# Mutations at the interface between a minibinder and an XRE family regulator

A leucine on one of the target's helices lay at the center of the binding site, among other nonpolar side chains and near an aspartate and a histidine. The target was a bacterial XRE family transcriptional regulator, and the binder a helical protein of 94 residues.

Target sequence: MSDGSEVPRGTGNVFADLGDANADAKQLKAQLAVEIIATLDRQSLSVREAAELAHVDPADIQRIRKADLSRFTVDRLLHILAAAA

Starting binder sequence: SKKEIKKEFKKEFKKIVKSKESIEEAKEKLKKLLEDAVKKLVDDEEEAKKKLKAVLELYDAIATILKNAMEGSDERIEKSGQFIFNVVAYYANQ

All structures and changes in binding were computational predictions, not laboratory measurements.

Initially, binder helix 3 lay against that leucine, L78, and nearby target residues H79, L81, A82 and A85. Helix 4 bridged from L78, V74 and D75 to another target helix bearing L28, Q31, L32 and E35. In each round, a script mutated the best design so far, termed the template, which was replaced only when predicted binding improved.

## The edges of the site and the L28–E35 helix

Round 1 introduced E71→F + Y90→R. Binder E71 had no stable contact, whereas Y90 rested on target L28 and V74. Predicted binding was reduced, and the complex could not be modelled reliably. A charged arginine may have suited that nonpolar patch poorly, although its effect could not be separated from that of F71.

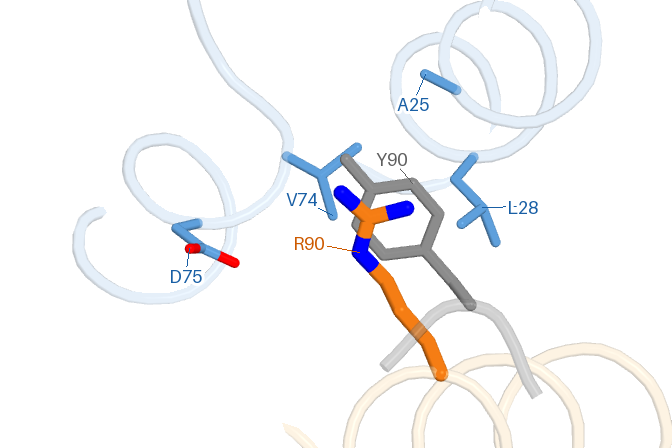
Y90→R, with the old side chain in gray, the new one in orange, and target A25, L28, V74 and D75 in blue. In every panel, a dashed line is a polar contact in that particular model; the description keeps to bonds found in a majority of the models.

In round 2, T64→S + E71→D shortened a threonine touching target A85 and the unengaged glutamate. Predicted binding was essentially unchanged. S64 hydrogen-bonded to target T39 and D71 grazed target R42, perhaps exchanging one modest peripheral interaction for others.

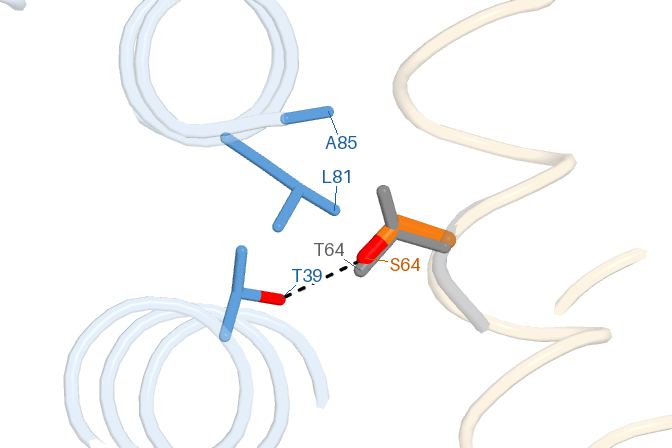
T64→S beside target T39, L81 and A85.

Round 3 combined N68→K + F83→Q. N68 had hydrogen-bonded to target E35 and R42, while F83 covered target L28, Q31 and L32. The pair was computed to be unfavorable and gave no dependable binding geometry. Removing the aromatic ring or placing lysine near R42 could each have contributed.

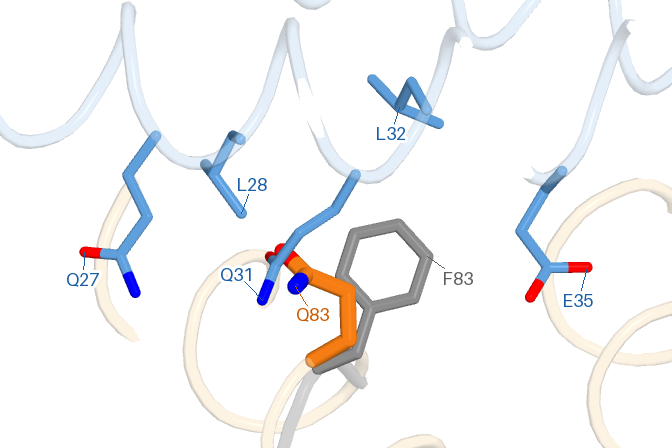
F83→Q facing target Q27, L28, Q31, L32 and E35.

## The L81–A82 patch and the periphery

Round 4 tested A61→L, enlarging a side chain that met target L78, L81 and A82. Predicted binding improved, and this variant became the template. L61 lay against L81 and A82, and the binder shifted: its Y90 now touched target D75 and hydrogen-bonded to that residue's backbone, while its N68 lost the bonds to target E35 and R42. Fuller nonpolar packing and the new seating apparently outweighed those lost bonds.

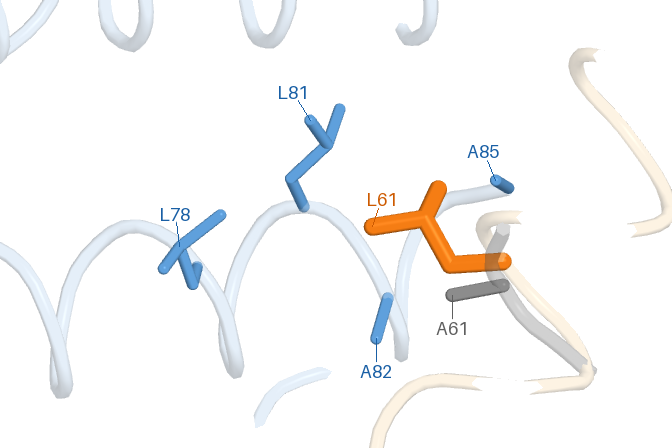
A61→L among target L78, L81, A82 and A85.

K6→Q, in round 5, neutralized a helix 1 lysine that had no lasting contact with the target. The mutation was computed to be about neutral. Although the binder moved, Q6 also found no partner, suggesting that this charge mattered little.

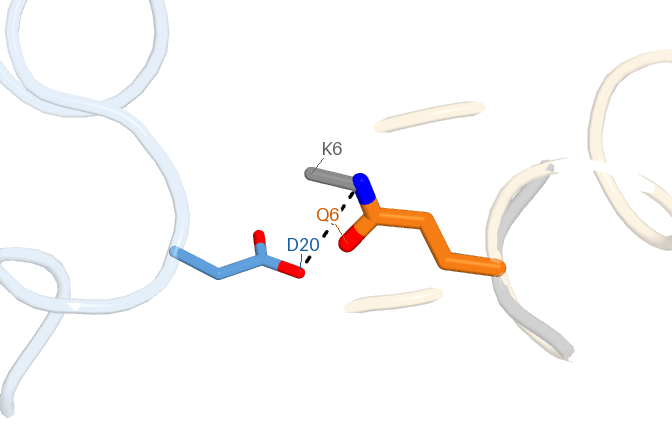
K6→Q shown with target D20.

Round 6 applied Q82→L to a helix 4 residue that likewise lacked a steady partner. There was no appreciable predicted gain or loss. The binder's placement changed, but L82 remained unengaged, so its added hydrophobic surface presumably went unused.

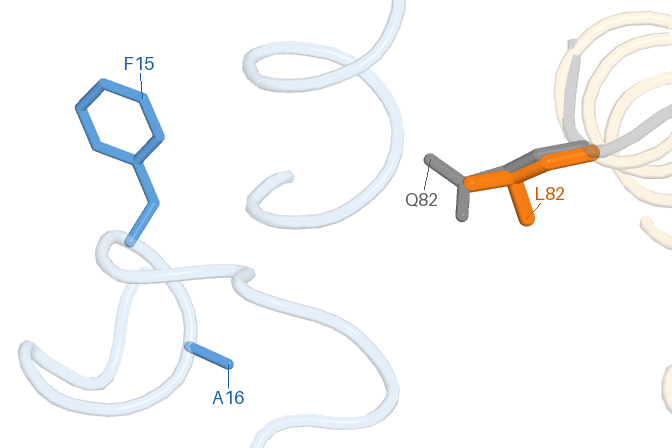
Q82→L shown with target F15 and A16.

## Around target L78

Round 7 paired K6→D + Y91→F. K6 lay outside the interface, while Y91 hydrogen-bonded to target D75 and leaned on L78. Predicted binding was sharply reduced, with no credible arrangement of the complex. Phenylalanine lacks tyrosine's hydroxyl, making the lost bond to D75 a plausible cause. However, the earlier tolerance of glutamine at position 6 did not exclude harm from aspartate.

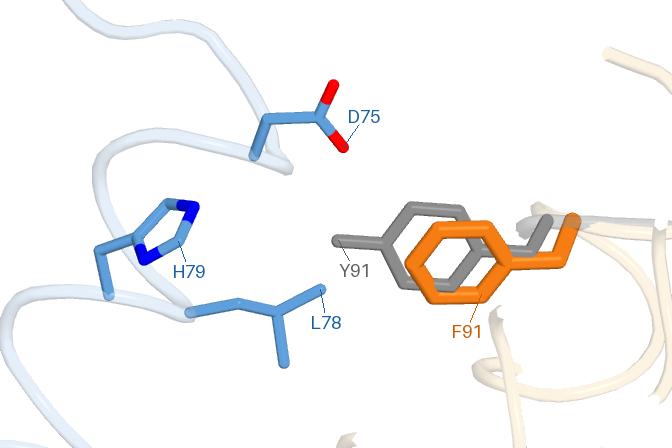
Y91→F near target D75, L78 and H79.

In round 8, L58→G + F83→W altered a leucine contacting target L78 and H79 and the ring then resting on target Q31 and L32. A large predicted loss followed, and the binder could not be placed with confidence. Glycine removes side-chain packing and tends to destabilize helices, and tryptophan may have fitted poorly as well.

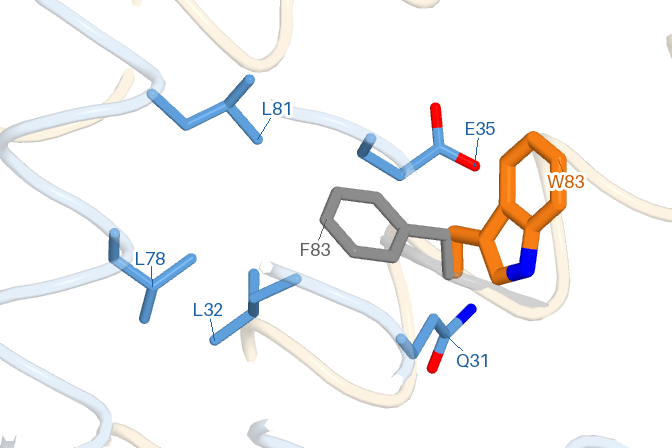
F83→W with target Q31, L32, E35, L78 and L81.

Round 9 brought Q82→N + V87→I. Of the original residues, only V87 consistently touched the target, at L78. The combination was computed to be favorable, and both mutations were carried forward. I87 retained L78, N82 brushed target Q31, and a shift of the binder brought its F83 against target E35. Isoleucine's extra carbon may have filled the interface better, but neither mutation was tested alone.

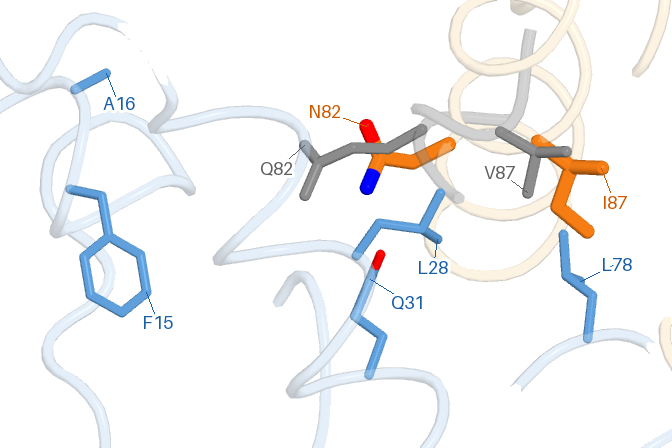
Q82→N + V87→I with target F15, A16, L28, Q31 and L78.

## Along binder helix 4 and its helix 3 neighbors

Round 10 made E75→M + K79→R, at binder positions without persistent target contacts. Predicted binding stayed about the same. Neither new side chain engaged the target, which probably explained the indifference.

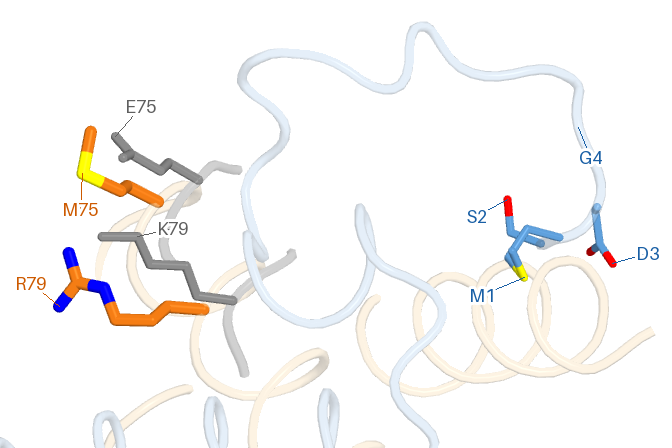
E75→M + K79→R shown with target M1, S2, D3 and G4.

Round 11 examined L61→F + F83→M. L61 sat on target L81 and A82, and F83 now nestled among target L28, Q31, L32, E35 and L81. The pair was computed to be strongly unfavorable. In the rearranged complex, F61 kept its predecessor's partners and added L78, but M83 reached only L32. Loss of the broad ring at position 83 was a likely cause, although the bulkier F61 might also have displaced the binder.

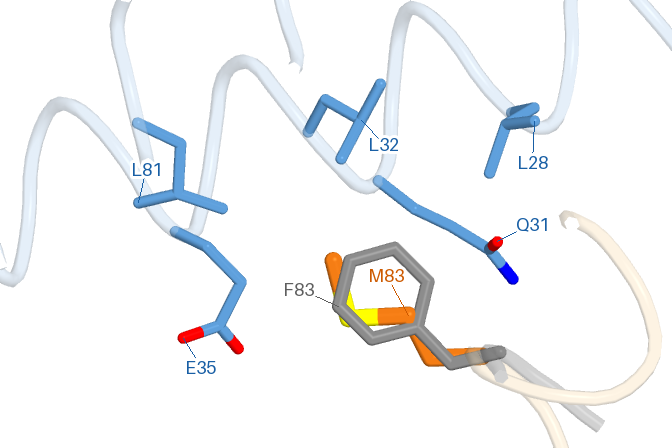
F83→M among target L28, Q31, L32, E35 and L81.

In round 12, L58→I + F83→W changed the leucine on target L78 and H79 and enlarged the same F83 ring. The result was a predicted loss. I58 preserved the leucine's contacts as the binder moved, whereas W83 kept target L28, Q31 and E35 but lost L32 and L81. The indole may have been too large to settle as deeply, though a cost from isoleucine remained possible.

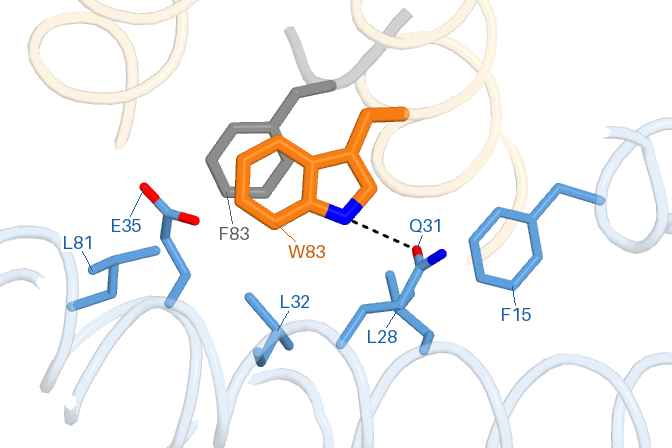
F83→W with target F15, L28, Q31, L32, E35 and L81.

Round 13 tested N82→Y + Y90→G. N82 only skimmed target Q31, while Y90 spanned target L28, V74 and D75. Predicted binding was greatly reduced, and no trustworthy complex emerged. Glycine would have uncovered that patch and possibly loosened helix 4; the contribution of Y82 was unresolved.

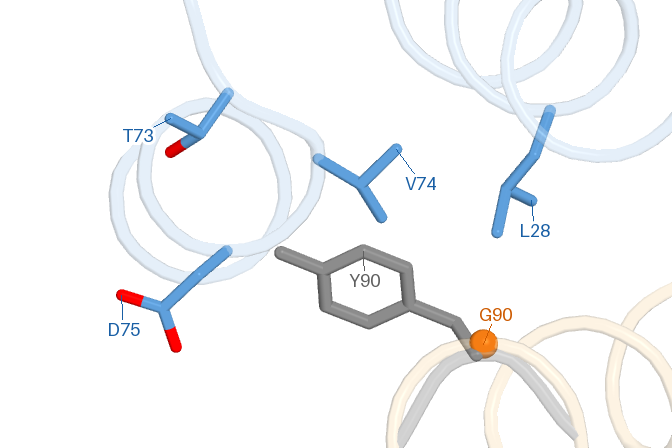
Y90→G beside target L28, T73, V74 and D75.

E75→V + F83→Y, in round 14, replaced an unengaged binder glutamate and added a hydroxyl to the ring lying between the target's L28–E35 helix and L81. This produced a large predicted loss. The binder shifted, V75 stayed clear of the target, and Y83 touched only Q31 and E35. Its separation from the target leucines suggested that the hydroxyl was costly to bury there.

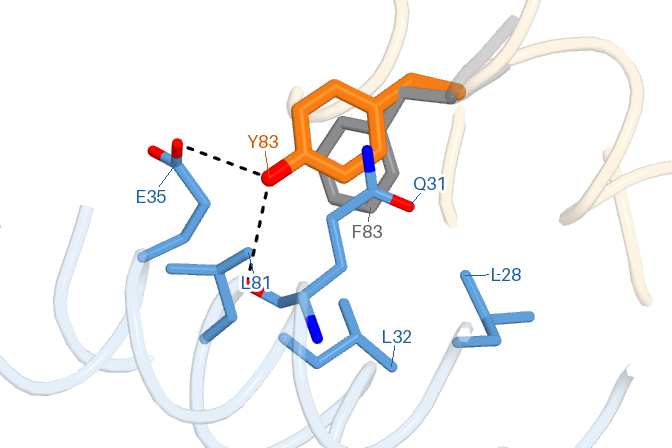
F83→Y among target L28, Q31, L32, E35 and L81.

Round 15 made the single mutation I87→L, at a residue contacting target L78. Predicted binding was reduced. L87 reached both L28 and L78, but the complex shifted: binder L58 left target H79, and binder Y90 exchanged target D75 for A25. Because the two side chains are isomers, the position of the branch probably mattered for how the helices were seated.

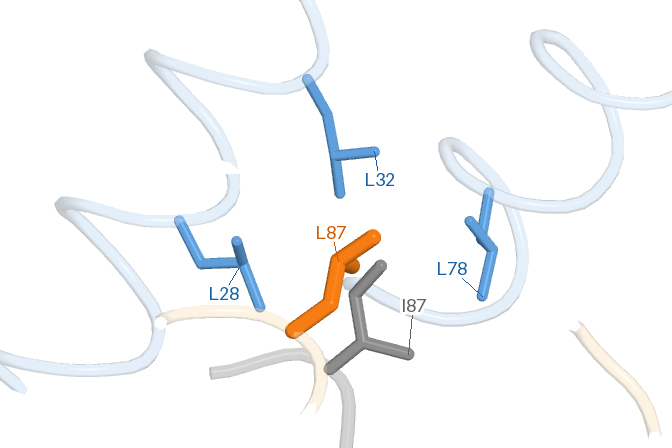
I87→L near target L28, L32 and L78.

## The D75–H79 face and the surrounding aromatic residues

Round 16 introduced L58→F + I62→L. L58 lay against target L78 and H79, while I62 had no regular contact. Predicted binding improved greatly, and both mutations entered the template. F58 kept the same partners, L62 remained off the target, and binder Y90 lost its packing against target D75. These contacts alone did not explain the gain. A flat ring may have covered L78 and H79 more fully, or L62 may have adjusted the binder's internal packing.

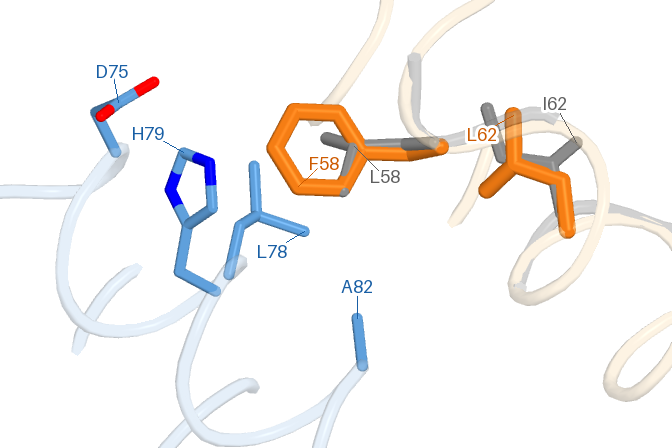
L58→F + I62→L with target D75, L78, H79 and A82.

Round 17 combined K2→D + Y91→N. In this template, K2 formed a salt bridge with target D24, and Y91 still bonded to D75 while contacting L78. The mutations were computed to be unfavorable. With the binder repositioned, D2 met target L18 instead, and N91 made only glancing contact with D75 and L78. Charge reversal and asparagine's shorter reach could both have been responsible.

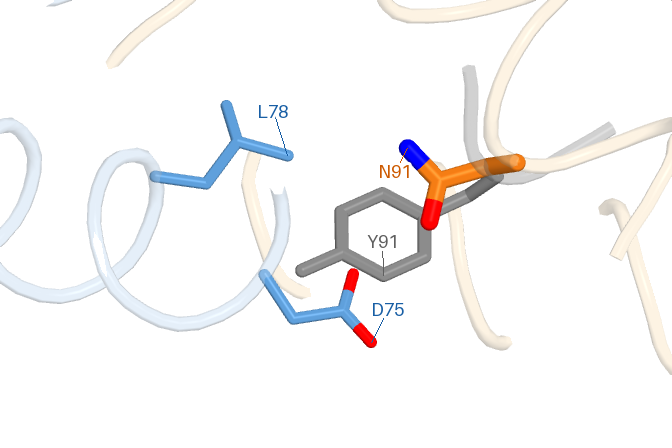
Y91→N beside target D75 and L78.

In round 18, I87→L + Y90→L replaced the isoleucine on target L78 and the tyrosine on target L28 and V74. The predicted loss was large, and the binding geometry was left uncertain. L87 alone had been unfavorable in the previous template, and removing the Y90 ring probably compounded the effect.

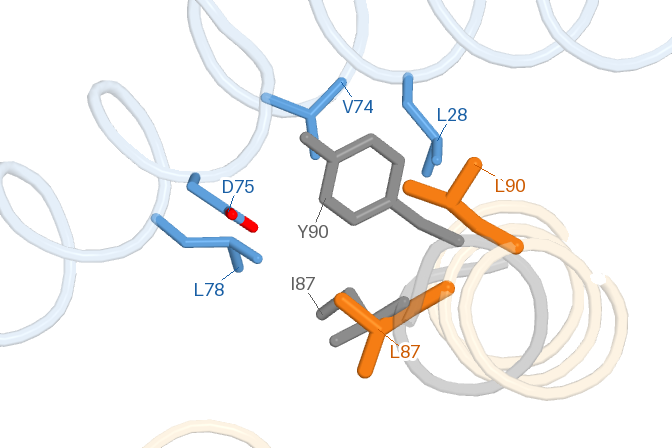
I87→L + Y90→L with target L28, V74, D75 and L78.

Round 19 tested F58→I + F83→N. F58 covered target L78 and H79, and F83 contacted target L28, Q31, L32, E35 and L81. Predicted binding was severely reduced, with no well-defined complex. A small polar amide seemed a poor match for the leucines around position 83, and isoleucine may have forfeited any benefit of the ring at position 58.

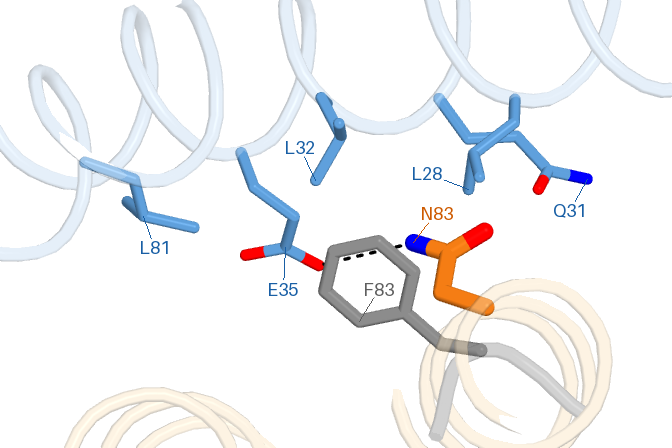
F83→N among target L28, Q31, L32, E35 and L81.

## The interface as a whole

The best design came from round 16 and carried L58→F + A61→L + I62→L + Q82→N + V87→I. Its predicted binding was greatly improved over the start, and its interface was modelled with confidence.

Final binder sequence: SKKEIKKEFKKEFKKIVKSKESIEEAKEKLKKLLEDAVKKLVDDEEEAKKKLKAVLEFYDLLATILKNAMEGSDERIEKSGNFIFNIVAYYANQ

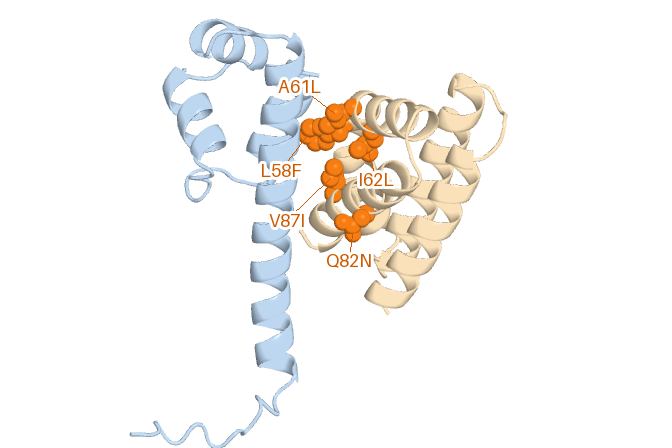
The final complex, with the target in pale blue, the binder in pale orange, and side chains differing from the start as orange spheres.

The predictions favored a closely fitted nonpolar face on binder helices 3 and 4. Phenylalanine at position 83 bridged the target's L28–E35 helix and L81, and isoleucine at 87 suited L78 better than leucine did. Leucine at 61 was preferred to alanine over target L81 and A82. Phenylalanine at 58, introduced together with L62, covered target L78 and H79.

Tyrosines completed this face, with Y90 on target L28 and V74, and Y91 resting on L78 while hydrogen-bonding to D75. At the rim, binder K2 paired with target D24 and binder N86 bonded to target Q31, although neither interaction was tested in isolation.

The predictions disfavored every variant that replaced F83, Y90 or Y91, with the caveat that each also carried a second mutation. They argued against polar, flexible or oversized residues at position 83, against removing the ring at 90, and against losing the hydroxyl or reach at 91. Hydrophobic residues added at the unengaged binder positions 75 and 82 brought no predicted gain.